Substitutions in a minibinder against a bacterial IS200/IS605 family transposase

Target transposase: MQTLSTLHHCVYNLNYHLVLVTKYRRRCMTGPMLDRLEAICRSTAAKWECEVLEFNGEADHVHLLLALTPKVLPSAFVNNLKTVTSRLLRKEFADHLKRYYWSKPVFWSRSYCILTVGGAPLSVLKQYIEQQERPE

Starting 65-residue binder: MLTLEPNFENKNKKATKEQMEAIQEEFDKIKEAFEKNGGDQFSKEFKEAFDKFKQLVIEIIDELD

Predicted complex (target, then binder):
Amino acid sequence: MQTLSTLHHCVYNLNYHLVLVTKYRRRCMTGPMLDRLEAICRSTAAKWECEVLEFNGEADHVHLLLALTPKVLPSAFVNNLKTVTSRLLRKEFADHLKRYYWSKPVFWSRSYCILTVGGAPLSVLKQYIEQQERPE
Amino acid sequence: MLTLEPNFENKNKKATKEQMEAIQEEFDKIKEAFEKNGGDQFSKEFKEAFDKFKQLVIEIIDELD
């Protein structure tokens, strides 16, 4: 008996493109930081029963393709994501980040941009994000 | 169906009318590039339009900070 697909409460997902920029647009993110950040983002999304469809970034920003369930407020998810990622990256890469932010407990710009991605362009946008080159 | 619902949040500042109009203009170019290429092809034109849109978004986010 296979009922697990009916236990999946996400009947409809809404897809979003999210852009986050480092505080003061500092070029502080290395490849290892982005790898760790991706892992945190995917883990956090799973706790919200949502999914990171694609993740990439450069030294001063990241962009994510997200599938959120309709009951999740995008702003609530993003605020939690920013808080968790900022706390963990600041803890784990403290020595590296000192030269960029010294003693300030900051990582992300307060502003962010999120846009809804409808249907057909999803695969094209996923490929666009995937091919971005990460810093070393 | 690519739609635009940008959300720029900052306690003390909001995107200006001019900034939002510039974003809408660049987004319209992405939409036009996607539709021109049949909507199902990855194209250089779409990529270039999205790059410009992304850079404008990053600049605005930085300015609002």

The site centred on the target strands carrying H17 to V21 and Y112 to V117. The binder laid its N-terminal strand beside the latter and its second helix across the sheet, while its F34, F42 and F46 met the target stretch from A120 to Q127. All structures and outcomes here were computed, and none was confirmed by experiment. Each variant was compared with the parent sequence, the best design at that point, and only improvements were carried forward.

1. My read on M1Q was a predicted gain in affinity, and it became the parent sequence. Both residues made the same backbone hydrogen bond to target G118, so the local contact did not explain the gain. Elsewhere, binder F34 reached target V124, and the backbone of binder I61 bonded to target S109.

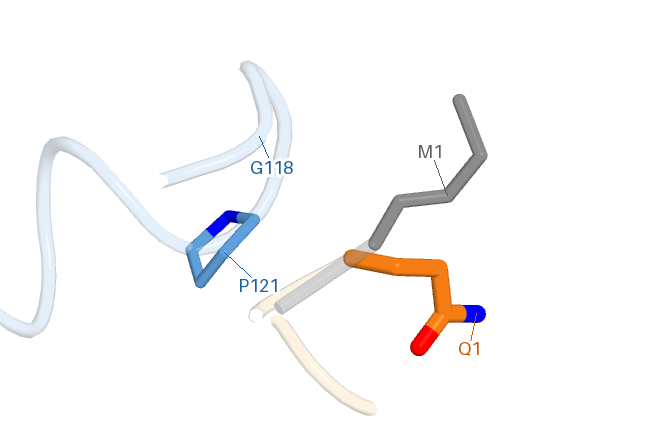
M1Q beside target G118 and P121, with the old side chain gray, the new one orange and target residues blue. Dashes in these pictures mark polar contacts in a single prediction; a bond that most other predictions lack is treated as absent in the text.

2. Computationally, the binder carrying E5A/Q55K bound less well than the parent sequence. Binder E5 had hydrogen-bonded to target T116, and binder Q55 to target R25. Alanine only grazed target I114, and lysine found no lasting partner, perhaps repelled by the arginine. Either substitution could have been responsible.

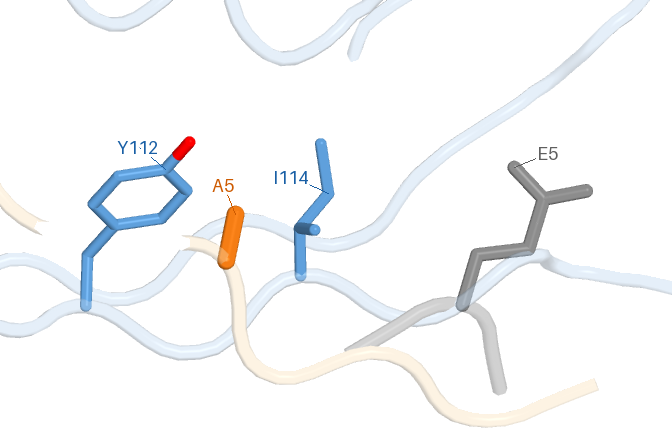
E5A near target Y112 and I114, with the old binder overlaid on the new pose.

3. With N7V/K47S included, the binder was expected to track the parent sequence closely. Valine, like asparagine, only brushed target Y112 to I114. Serine kept the lysine's contact with target Y128 but not Q131, suggesting that neither original side chain was essential in this pose.

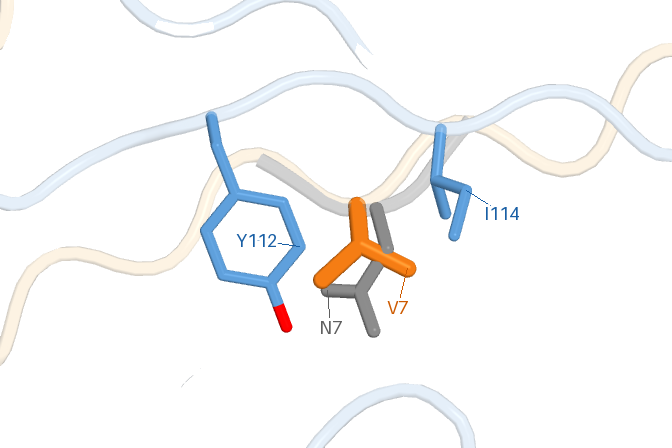
N7V beside target Y112 and I114.

4. For K54I/I61M, I read the prediction as probably no real difference. Binder position 54 traded a salt bridge to target E58 and hydrogen bonds to target H61 and Q132 for packing against target H63 and Y128. Methionine stayed in the isoleucine's place against target V21, S111 and Y112. The new packing may have offset the lost polar contacts.

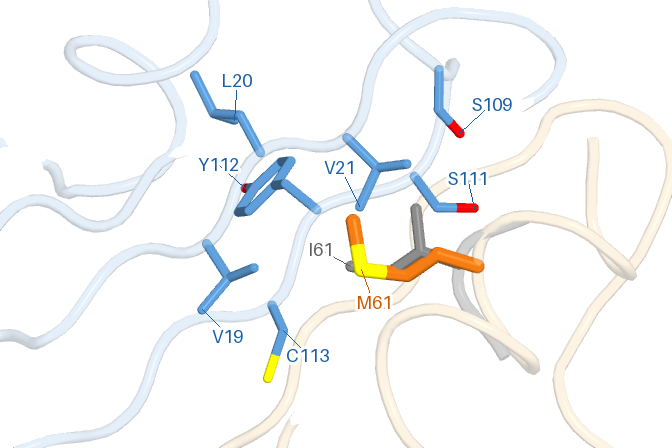
I61M among target V19, L20, V21, S111 and Y112.

5. In the model, N7G bound less favorably than the parent sequence. Where asparagine had made only glancing contact, glycine gained a backbone hydrogen bond to target I114, but binder E5 lost its bond to target T116. Glycine's flexibility may have made the strand costlier to order.

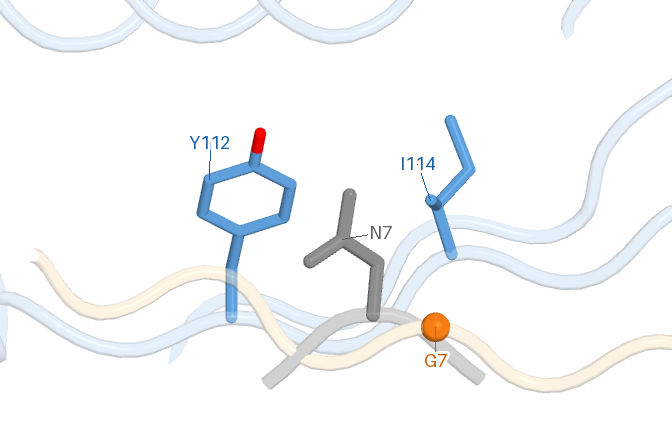
N7G beside target Y112 and I114.

6. With F50N, the binder was predicted to fall far short of the parent sequence. The phenylalanine, on the second helix, had nestled against target H17, L125 and Y128, whereas asparagine reached only Y128. A new backbone hydrogen bond there apparently could not replace a large nonpolar ring.

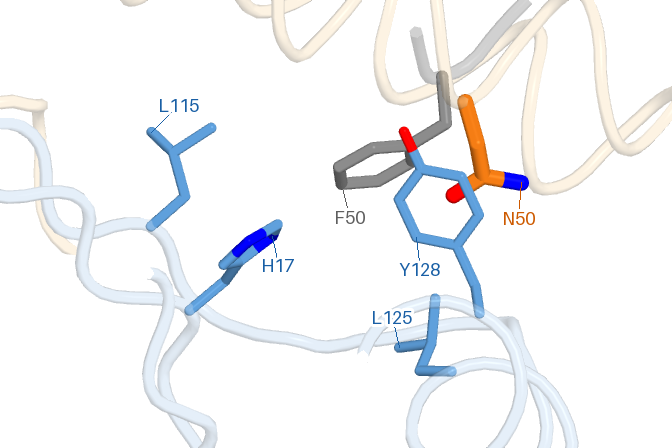
F50N among target H17, L115, L125 and Y128.

7. My read on T3M was a loss in predicted affinity. Threonine had hydrogen-bonded to the backbone of target T116. Methionine made no stable contact, and binder Q1 and E5 lost their hydrogen bonds too. The β-branched threonine probably helped hold the strand in register.

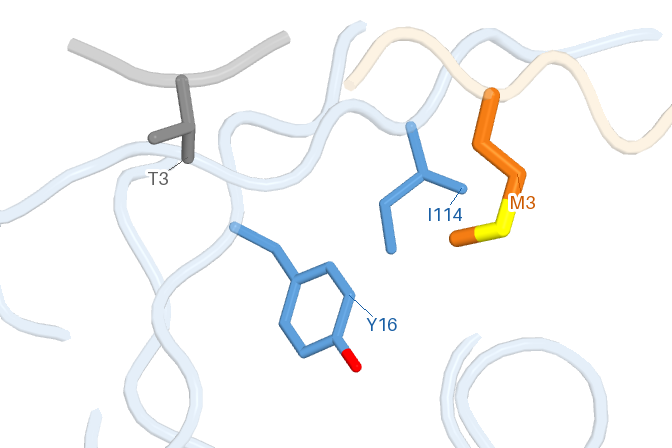
T3M near target Y16 and I114, with the old binder overlaid on the new pose.

8. Computationally, F27W/I58N bound far less well than the parent sequence. Binder F27, on the first helix, had touched target L115, and binder I58, on the second, had lain against target V21, R25 and H61. The variant could not be placed reliably, so added bulk and lost hydrophobicity both remained possible causes.

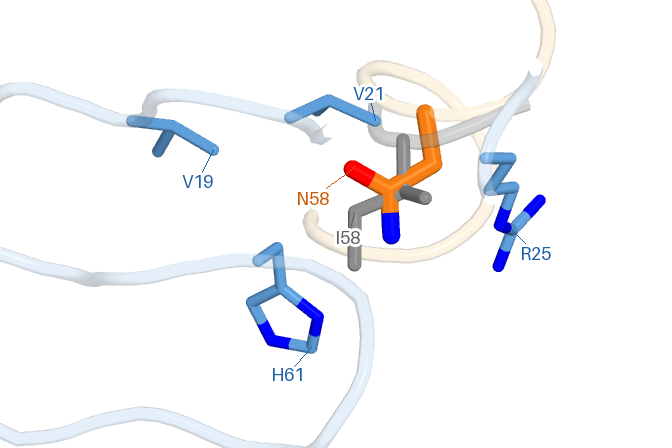
I58N with target V19, V21, R25 and H61.

9. Carrying F34Y, the binder was expected to perform about like the parent sequence. This first-helix ring stayed against target P121 and V124, while its packing with target A120 became a hydrogen bond to that residue's backbone. There seemed to be room for a hydroxyl, but no reward.

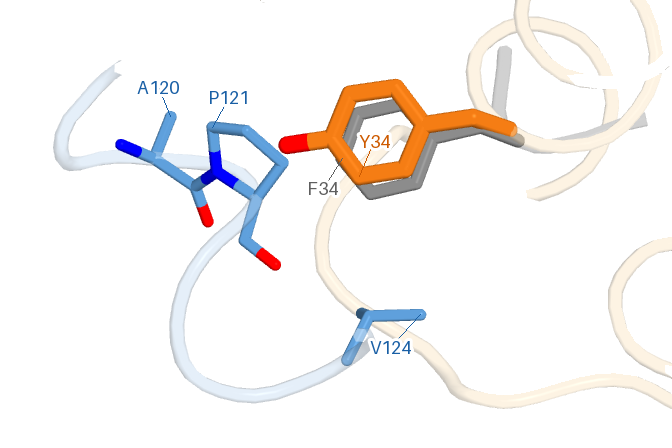
F34Y beside target A120, P121 and V124.

10. T3F read as a predicted loss in affinity. The ring leaned on target T116 but gave up threonine's hydrogen bonds to it, and binder Q1 and E5 again lost theirs. As with methionine, hydrophobic bulk seemed a poor exchange for strand pairing.

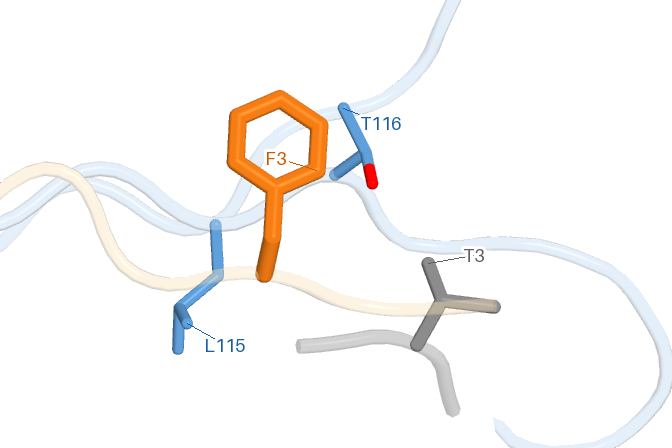
T3F near target L115 and T116, with the old binder overlaid on the new pose.

11. The modelled binding of F42Y was weaker than that of the parent sequence. This loop phenylalanine had touched target V124, Q127, Y128 and Q131, and tyrosine kept only Q127. Hydrogen bonds from binder Q1, T3 and E5 also disappeared. The hydroxyl may have been hard to accommodate here.

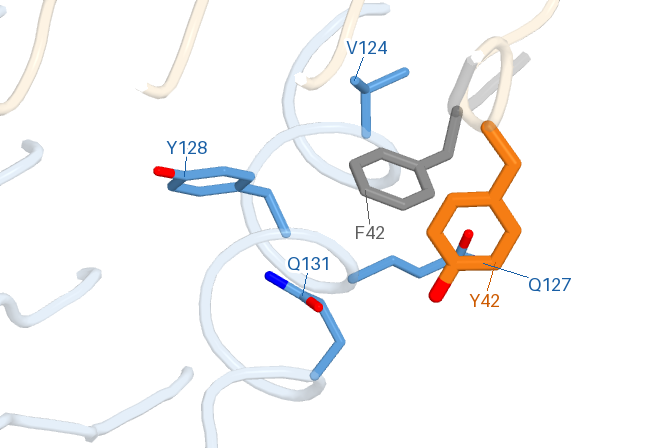
F42Y among target V124, Q127, Y128 and Q131.

12. With Q1S/Q55W included, the binder was predicted to underperform the parent sequence. Serine lost the backbone bond to target G118. Tryptophan exchanged a hydrogen bond to target R25 for packing against target H61, possibly displacing binder K54, which lost that histidine. The two effects could not be separated.

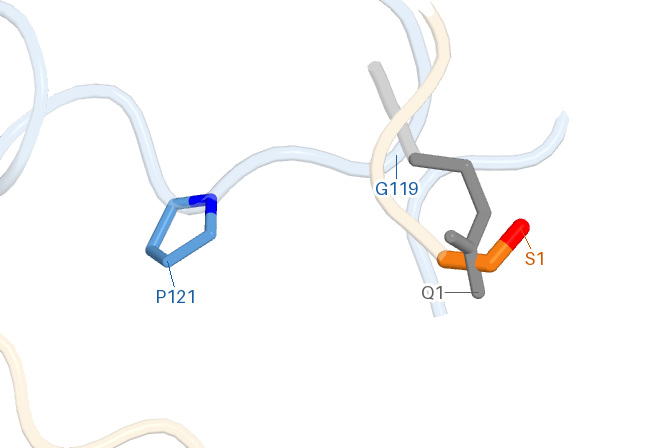
Q1S near target G119 and P121.

13. My read on D51F/K54T was a drop in predicted affinity. Binder D51 had hydrogen-bonded to target Y128, but phenylalanine found no settled contact. Threonine touched target H63 and was probably too short to replace lysine's links to target E58, H61 and Q132. Since variant 4 had tolerated losing those links, I would not blame them alone.

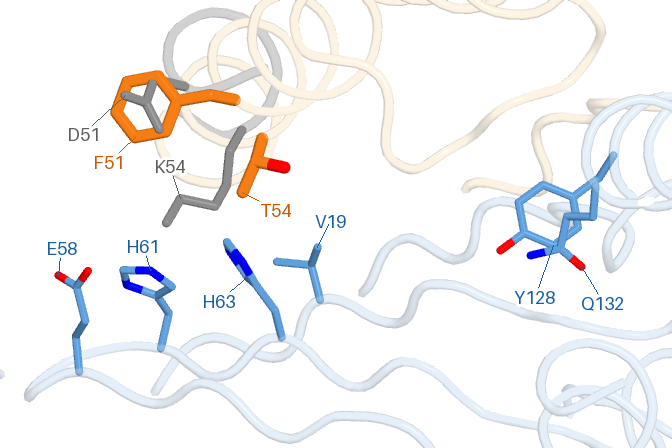
D51F/K54T with target E58, H61, H63, Y128 and Q132.

14. Computationally, I61Y bound far worse than the parent sequence. Isoleucine had fitted among target V19, V21, S111 and Y112, and the variant gave no trustworthy pose. With methionine tolerated in variant 4, a rigid, bulky ring was probably more than this pocket could take.

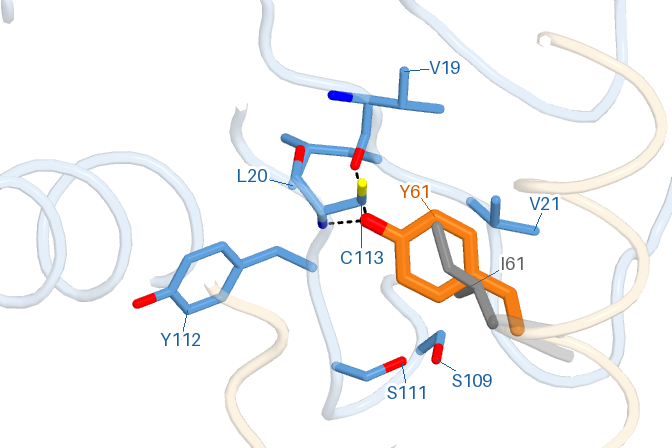
I61Y with target V19, V21, S111 and Y112.

15. With K47W/F50S, the binder was expected to trail the parent sequence badly. Serine lost all the phenylalanine's packing, and in a shifted pose binder position 47 moved from target Y128 and Q131 to target H17. The result echoed F50N, although tryptophan may have contributed.

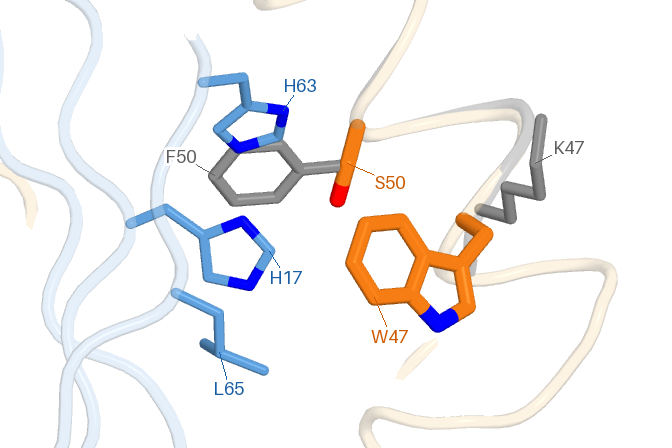
K47W/F50S near target H17, H63 and L65, with the old binder overlaid on the new pose.

16. I read E9N/D62G as a predicted gain in affinity, and it became the parent sequence. Binder N9 kept a backbone hydrogen bond to target S111 without the glutamate's packing against target Y112, and glycine largely released target R25. The pose shifted, pairing the backbones of binder E5 and N7 with target I114 and Y112 and bringing binder I30 onto target L115. Longer strand pairing may have helped, though the same bonds had not rescued variant 15. Neither substitution was tested alone.

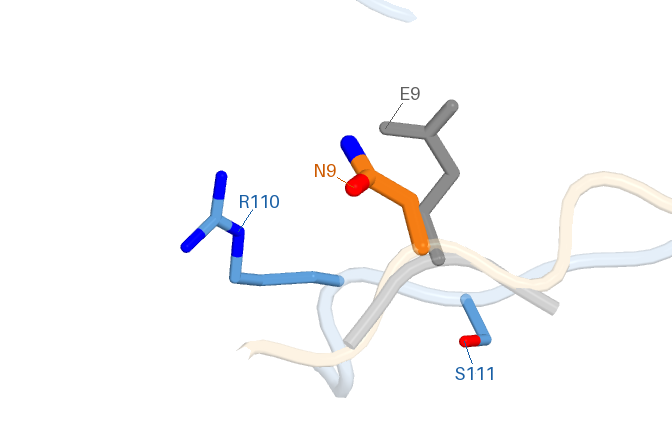
E9N near target R110 and S111, with the old binder overlaid on the new pose.

17. In the model, F8L bound far less favorably than the new parent sequence. Phenylalanine had only skimmed target S111 and Y112. Leucine packed against that tyrosine, but binder N9 and N10 lost their hydrogen bonds to target S111. The ring may have mattered mainly for shaping the binder's loop.

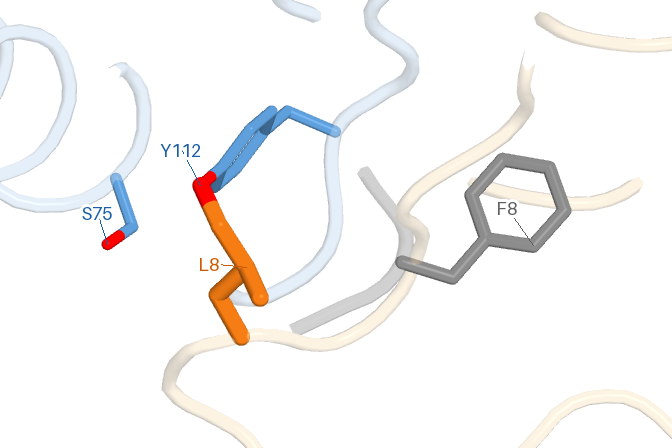
F8L near target S75 and Y112, with the old binder overlaid on the new pose.

18. With N7G in this background, the binder was predicted to fall far below the parent sequence. Asparagine now had both packing and a backbone bond with target Y112, whereas glycine merely brushed target R110 and S111. The pose shifted, and binder Q1, N9 and N10 lost hydrogen bonds. Flexibility probably cost more than in variant 5 because this position had joined the strand pairing.

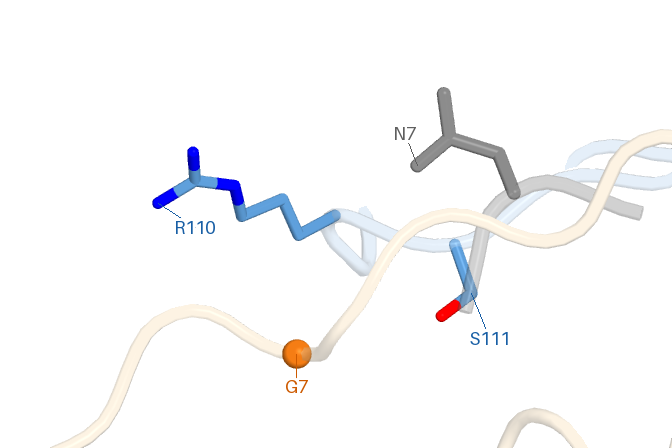
N7G near target R110 and S111, with the old binder overlaid on the new pose.

The best design was variant 16, carrying M1Q/E9N/D62G. Its interface was modelled with confidence, and it was predicted to bind far better than the starting design.

Final sequence: QLTLEPNFNNKNKKATKEQMEAIQEEFDKIKEAFEKNGGDQFSKEFKEAFDKFKQLVIEIIGELD

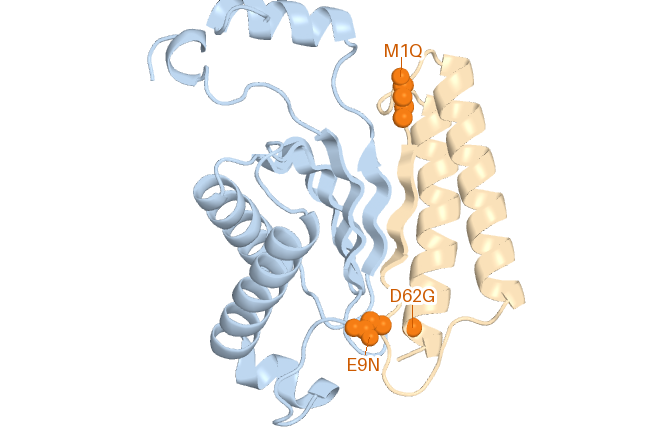
The whole final complex, with the target pale blue, the binder pale orange and side chains that differ from the start as orange spheres.

The predictions favored a binder that extended the target's sheet, with the backbones of binder Q1, T3, E5 and N7 paired to target G118, T116, I114 and Y112. They preferred threonine to larger hydrophobic residues at binder position 3, disfavored glycine at 7, and preferred phenylalanine to leucine at 8, beside the loop that bonded to target S111.

Across the sheet, they favored well-fitted hydrophobic side chains: binder F50 over target H17, V19, H63 and L115, and an aliphatic residue at binder position 61 against target V21 and Y112. Binder I58 also covered target V21, though it was never changed alone, and the untested binder D65 formed a salt bridge with target K23. The clearest things to avoid on this face of the binder were a small polar residue at 50 and tyrosine at 61, with a lesser penalty for tyrosine at 42.